# Side-chain changes in a nanobody against an N-acetyltransferase domain protein

The target is an N-acetyltransferase domain-containing protein, and the binder is a nanobody (VHH).

Target sequence: MAVEVKDVPGAKRYEARVDGEAEVAGFADYLRTAELIAFLHTEVSPAYEGRGVGSALARASLDEARAAGLRVLPTCPFYAGWIARHPEYQDLLYQSRSKVSD

Starting nanobody: EVQLVESGGGLVQPGRSLTLSCAASGFISPGAVMGWYRQAPGKQRELVAAIYRTLADYADSVKGRFTISRDNAKNSIYLQMNSLRPEDTALYYCAAIFYTPGGLSYWGQGTQVTVSS

The site lies mostly on the target's β-strands. It combines charged residues (Lys12, Asp29, Glu43), a group of leucines (Leu31, Leu36, Leu40, Leu73) and a stretch from Pro74 to Ala80 that runs through a loop into a helix. The nanobody meets it with its framework and its three complementarity-determining regions (CDRs). Numbering is sequential along each chain and follows no antibody scheme.

All structures and binding outcomes here are computed predictions, not laboratory measurements. Each step modifies the reference, meaning the best design so far, and its changes are kept only if they improve on it.

## Step 1: Asp57Trp

Asp57 in CDR2 lies against target Lys12 and Leu31, forming a salt bridge with the lysine and a hydrogen bond to the backbone of target Arg32. With tryptophan in its place, predicted affinity is lower. The variant cannot be placed reliably, so its contacts are unknown, though a neutral indole could not keep the salt bridge.

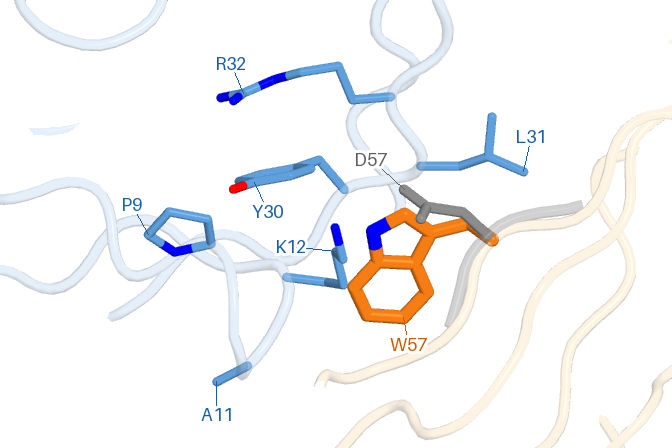
Asp57Trp laid onto the reference pose, with the old side chain gray, the new one orange, and target residues including Lys12, Leu31 and Arg32 blue. Dashes in these pictures mark polar contacts in a single prediction; the description keeps to bonds found in a majority of the models.

## Step 2: Asp57Asn and Phe98Met

The same aspartate becomes its amide, while CDR3 Phe98, which grazes target Thr75, becomes methionine. The pair is predicted to destabilize the complex. The nanobody shifts, Asn57 hydrogen bonds to the backbone of target Lys12 and Tyr30, and Met98 finds no lasting partner. The lost charge is a plausible cause, but the two changes are not separated.

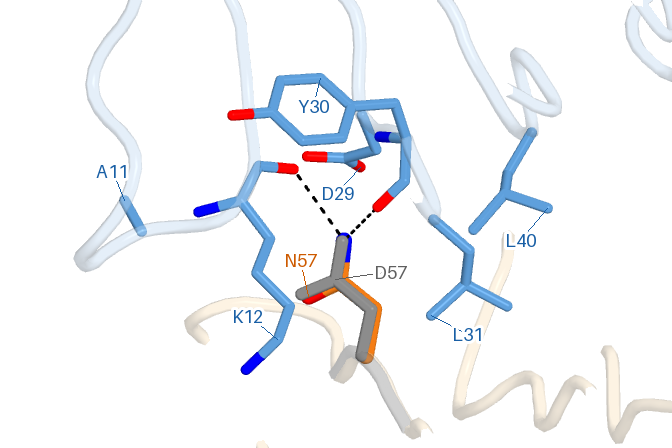
Asp57Asn near target Lys12, Tyr30, Leu31 and Leu40, with the reference laid onto the new pose.

## Step 3: Gly102Ser and Leu104Val

Gly102 and Leu104 in CDR3 both skim target Pro77. Serine and valine leave predicted affinity about the same. Ser102 remains marginal and Val104 has no consistent contact, suggesting that neither position contributes much.

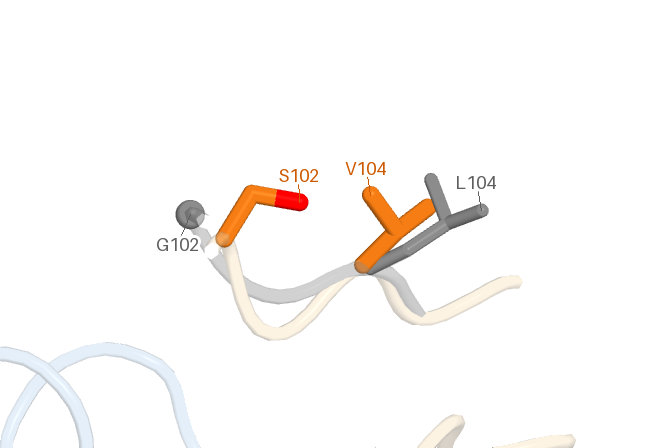
Gly102Ser and Leu104Val, with no target residue near enough to draw.

## Step 4: Tyr99Leu

Tyr99 in CDR3 rests on target Pro74, Thr75 and Ala80. Changing it to leucine has little effect on predicted affinity. Leu99 meets target Leu73 and Thr75, perhaps trading one nonpolar contact for a comparable one.

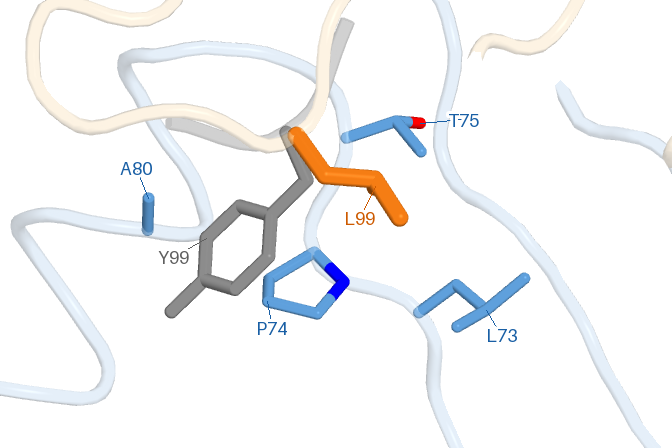
Tyr99Leu beside target Leu73, Pro74, Thr75 and Ala80.

## Step 5: Phe98Gln

Phe98, in only glancing contact with target Thr75, becomes glutamine. Predicted affinity is higher, and this variant becomes the reference. Gln98 touches Thr75 just as lightly, so its contacts do not explain the gain.

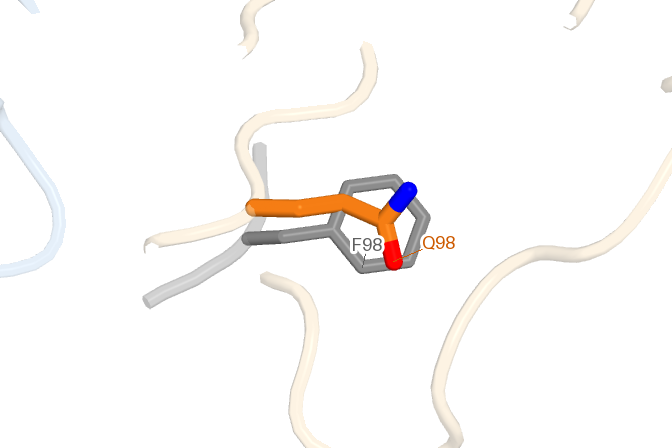
Phe98Gln, with no target residue within drawing range.

## Step 6: Tyr52His

In the new reference, CDR2 Tyr52 lies against target Leu36, Leu73 and Tyr94. Histidine here is predicted to destabilize the complex greatly. Of those partners it keeps only Leu73, probably because its smaller, more polar ring covers this hydrophobic patch poorly.

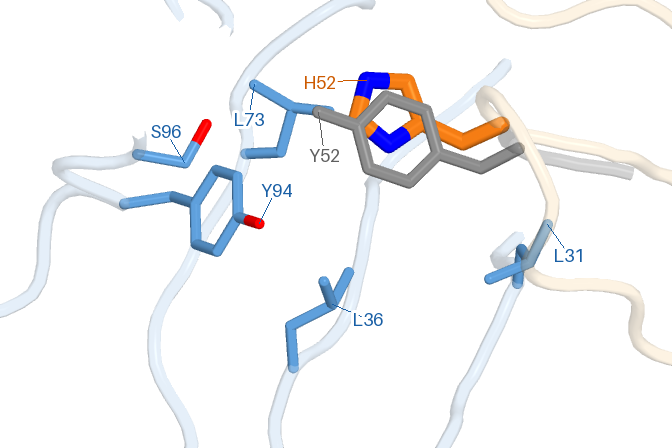
Tyr52His facing target Leu36, Leu73 and Tyr94.

## Step 7: Tyr52Phe

Phenylalanine removes only the hydroxyl from the tyrosine on that patch. Predicted affinity is essentially unchanged, and the reference keeps Tyr52. Phe52 retains target Leu36, Leu73 and Tyr94, which implies that the ring matters and the hydroxyl is dispensable.

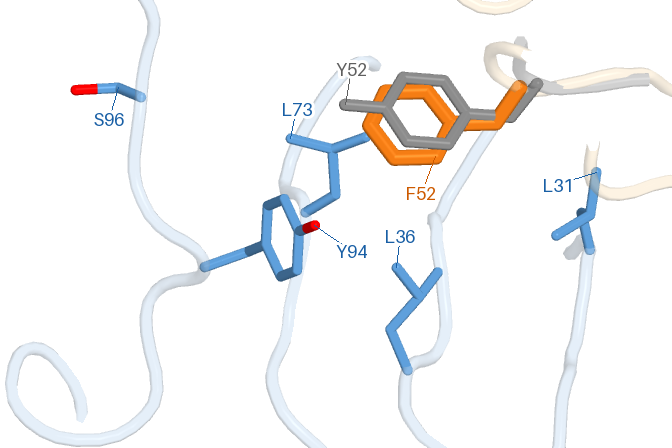
Tyr52Phe facing target Leu36, Leu73 and Tyr94.

## Step 8: Ile51Tyr and Tyr99Arg

CDR2 Ile51 brushes target Leu31, and Tyr99 now rests on target Thr75 and Ala80. With tyrosine and arginine in their respective places, predicted affinity is lower. Tyr51 stays peripheral, Arg99 lies along target Leu73 and Thr75, and framework Trp107 loses target His41. A charge may suit this largely nonpolar surface poorly, although either change could be responsible.

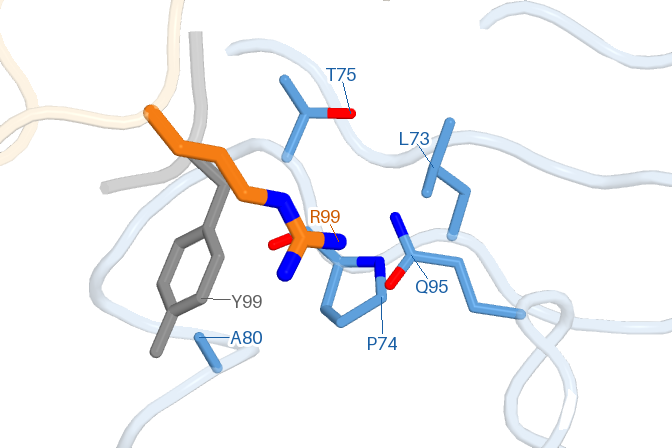
Tyr99Arg among target Leu73, Pro74, Thr75 and Ala80.

## Step 9: Tyr52Phe and Gly102Arg

Tyr52, on the hydrophobic patch, again becomes phenylalanine, and Gly102, now without a regular target partner, becomes arginine. The complex is predicted to be about as stable as before, so neither is kept. Phe52 preserves the ring contacts, while Arg102 only grazes target Pro77 and appears to add little.

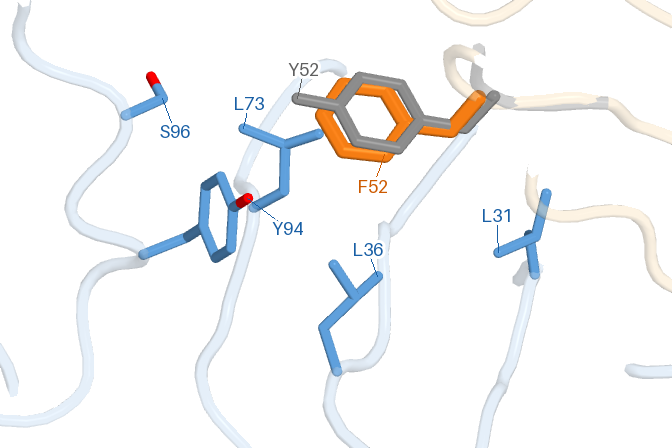
Tyr52Phe in the double variant, near target Leu36, Leu73 and Tyr94.

## Step 10: Asp57Tyr and Gln98Ser

Tyrosine replaces Asp57, the partner of target Lys12 and Arg32, and serine replaces Gln98 at the edge of target Thr75. Predicted affinity is much lower. No dependable binding arrangement emerges. The resemblance to step 1 suggests that position 57 does not accept a large aromatic group, though losing Gln98 may also count.

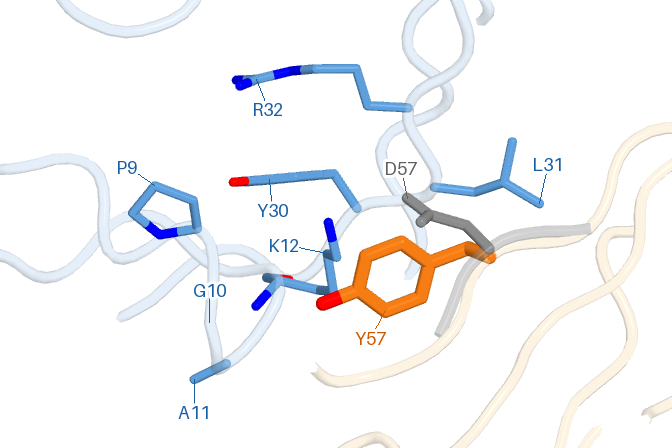
Asp57Tyr laid onto the reference pose, near target Lys12, Leu31 and Arg32.

## Step 11: Asp57Ile and Ile97Val

The salt-bridging Asp57 becomes isoleucine, and CDR3 Ile97, which contacts target Leu40 and Thr75, shortens to valine. Together they are predicted to destabilize the complex. The nanobody docks differently, with Ile57 on target Leu36 and Val97 on target Thr75, Cys76 and Pro77. The aspartate's polar bonds may be what fixes the original orientation.

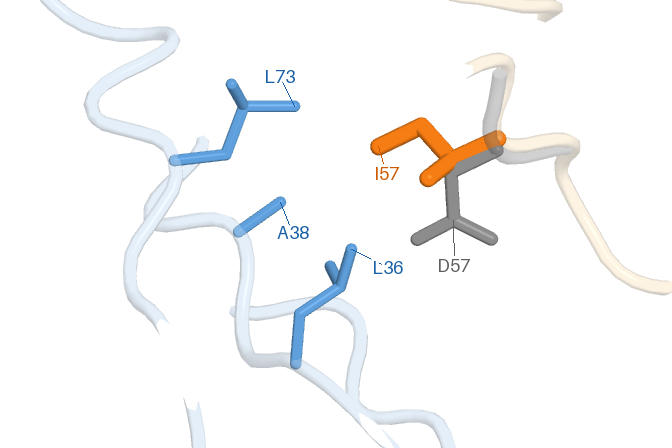
Asp57Ile near target Leu36, Ala38 and Leu73, with the reference laid onto the new pose.

## Step 12: Tyr52Leu and Ile97Gly

Leucine replaces Tyr52 on the hydrophobic patch, and glycine removes the Ile97 side chain from target Leu40 and Thr75. The result is a lower predicted affinity. Leu52 keeps target Leu36 and Leu73 but misses Tyr94, Gly97 makes no sustained contact, and nanobody Tyr99 leaves target Ala80. Reduced nonpolar coverage at either position could account for the decline.

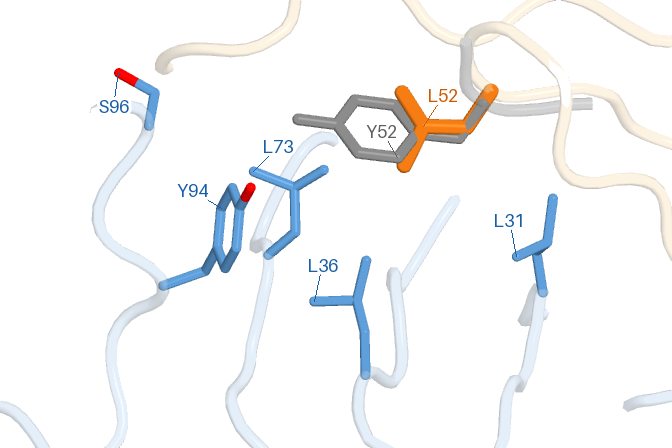
Tyr52Leu beside target Leu36, Leu73 and Tyr94.

## Step 13: Ile97Phe and Gly102Arg

Ile97, against target Leu40 and Thr75, becomes phenylalanine, and the unengaged Gly102 becomes arginine. This combination is predicted to stabilize the complex, and both changes enter the reference.

Phe97 sits on target Leu40, while Arg102 has no settled contact. Nanobody Asp57 gains packing against target Arg32, although framework Leu47 and Trp107 lose target Leu40 and His41, respectively. The larger hydrophobic side chain seems the likelier contributor, given step 9, but neither change is tested alone.

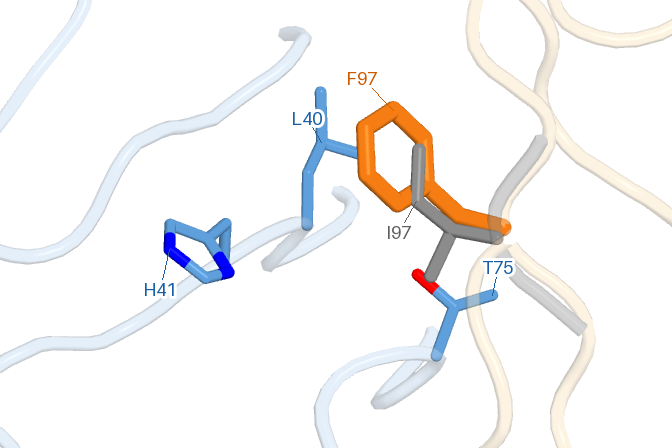
Ile97Phe beside target Leu40, His41 and Thr75.

## Step 14: Tyr52Ser

Tyr52 still covers target Leu36, Leu73 and Tyr94. When it becomes serine, predicted affinity is far lower. Ser52 merely skims target Leu31, the nanobody shifts, and its Asp57 loses target Leu31 and Arg32. New contacts elsewhere evidently do not compensate, and the ring seems to help seat the rest of CDR2.

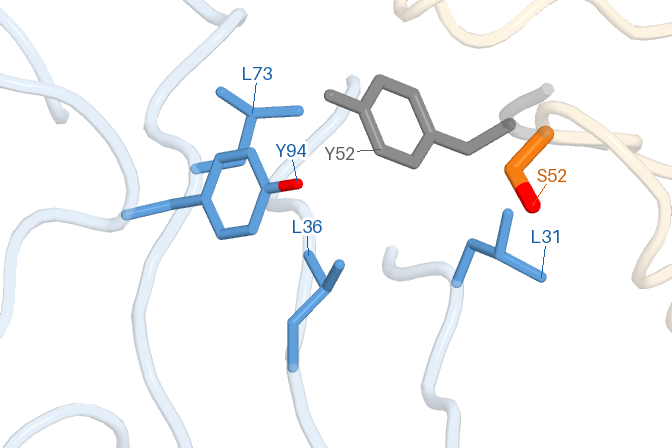
Tyr52Ser near target Leu31, Leu36, Leu73 and Tyr94.

## Step 15: Ala50Phe and Arg102Met

CDR2 Ala50, which touches target Leu31, becomes phenylalanine, and Arg102, free of the target, becomes methionine. Strong destabilization of the complex is predicted. Phe50 still meets Leu31 and Met102 brushes target Pro77, but nanobody Asp57 loses both Leu31 and its bond to the target Arg32 backbone. Bulk at position 50 may displace the aspartate, though that change is not isolated.

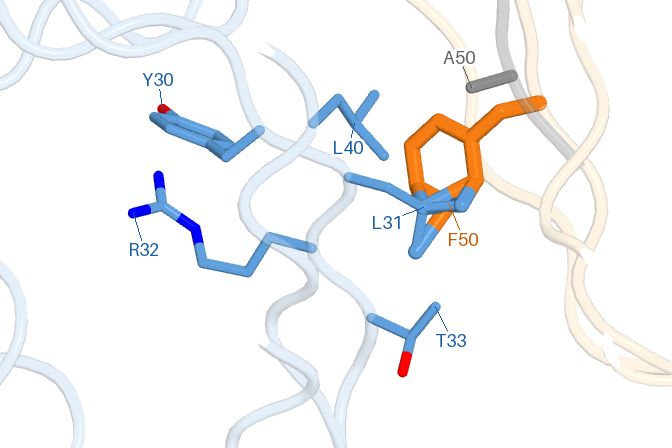
Ala50Phe among target Leu31, Arg32, Thr33 and Leu40.

## Step 16: Tyr52Gln and Tyr99Arg

Glutamine replaces Tyr52 on the hydrophobic patch, and arginine replaces Tyr99 on target Thr75 and Ala80. Predicted affinity is sharply lower. In a shifted pose, Gln52 scarcely reaches the target leucines, Arg99 grazes target Ser101 and Asp102, and nanobody Asp57 parts from target Arg32. As in step 14, losing the ring at position 52 may unseat CDR2, and Arg99 may add to the cost.

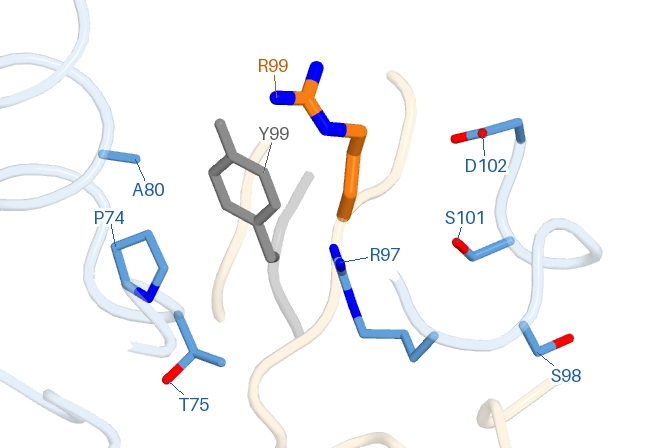
Tyr99Arg with target Thr75, Ala80, Ser101 and Asp102.

## Step 17: Ile51Tyr and Asp57Asn

Ile51, at the fringe of target Leu31, becomes tyrosine, while Asp57, bonded to target Lys12 and Arg32, becomes asparagine. These changes are predicted to destabilize the complex severely. The nanobody adopts a different pose, with Tyr51 still peripheral and Asn57 bonded to the backbone of target Lys12 and Tyr30. This echo of step 2 points toward the missing salt bridge, without excluding an effect of Tyr51.

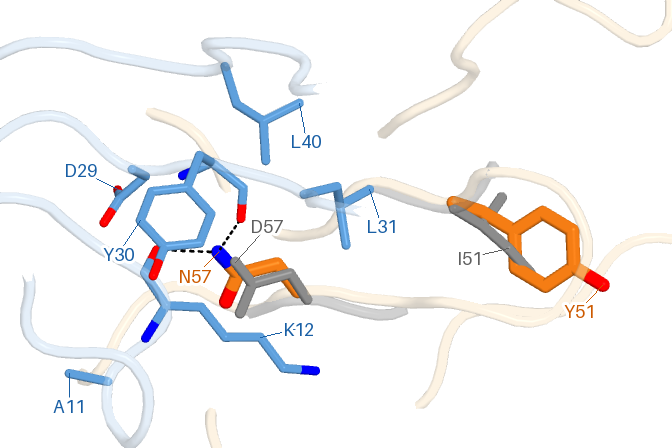
Asp57Asn and Ile51Tyr near target Lys12, Tyr30 and Leu31, with the reference laid onto the new pose.

## Step 18: Asp57Gln

Asp57, in contact with target Lys12, Leu31 and Arg32, changes to glutamine on its own. Predicted affinity is much lower. Gln57 lies against target Lys12 and Leu40 and bonds to the Tyr30 backbone, while the pose shifts and framework Tyr37 loses its hydrogen bond to target Asp29. A longer, neutral amide apparently cannot stand in for the short carboxylate.

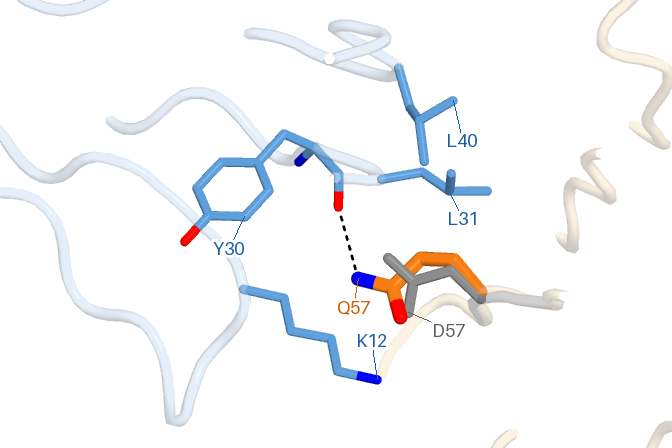
Asp57Gln near target Lys12, Tyr30, Leu31 and Leu40, with the reference laid onto the new pose.

## Step 19: Tyr52Phe and Gly103Gln

Tyr52 on the hydrophobic patch becomes phenylalanine, and CDR3 Gly103, which skims target Pro77, becomes glutamine. Predicted affinity is higher, and both changes are kept.

Phe52 holds the same partners as tyrosine. Gln103 lies against Pro77 and hydrogen bonds to the backbone of target Pro74 and Thr75, while nanobody Tyr99 and Trp107 regain target Pro74 and His41. Because Tyr52Phe alone is neutral on an earlier reference, the gain probably comes from glutamine reaching backbone groups that glycine cannot.

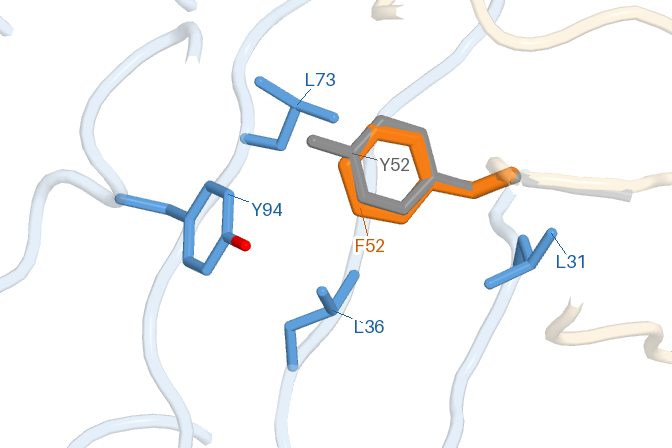
Tyr52Phe with target Leu31, Leu36, Leu73 and Tyr94.

## Tyr52Phe, Ile97Phe, Phe98Gln, Gly102Arg and Gly103Gln together

The design from step 19 is the best overall and carries these five changes. Its predicted affinity is far higher than that of the starting nanobody, and its interface is modelled with confidence.

Final nanobody: EVQLVESGGGLVQPGRSLTLSCAASGFISPGAVMGWYRQAPGKQRELVAAIFRTLADYADSVKGRFTISRDNAKNSIYLQMNSLRPEDTALYYCAAFQYTPRQLSYWGQGTQVTVSS

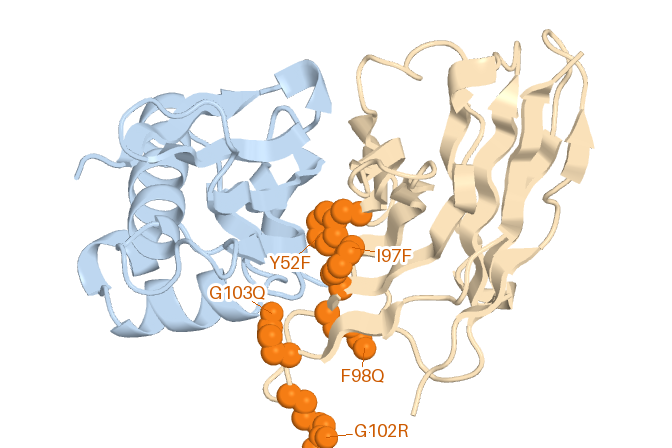
The whole final complex, with the target pale blue, the nanobody pale orange and the side chains that differ from the start as orange spheres.

## What this target wants from a binder

The predictions favor two anchors in CDR2. One is aspartate at position 57, pairing with target Lys12 and bonding to the Arg32 backbone. The other is phenylalanine or tyrosine at position 52, covering target Leu36, Leu73 and Tyr94. In the final model, framework Tyr37 and Arg45 add polar bonds to target Asp29 and Glu43, though neither is varied.

In CDR3, the favored combination places Phe97 on target Leu40 and His41 and Gln103 along the backbone of target Pro74 and Thr75. Glutamine is preferred to phenylalanine at position 98, for reasons the contacts leave open. Position 99 accepts tyrosine or leucine, and position 102 appears tolerant.

The predictions argue against neutral replacements for Asp57 and against smaller or more polar side chains in place of the benzene ring at position 52. Less certainly, since these occur only alongside other changes, they also disfavor bulky rings at positions 50 and 51, a smaller residue at 97 and arginine at 99.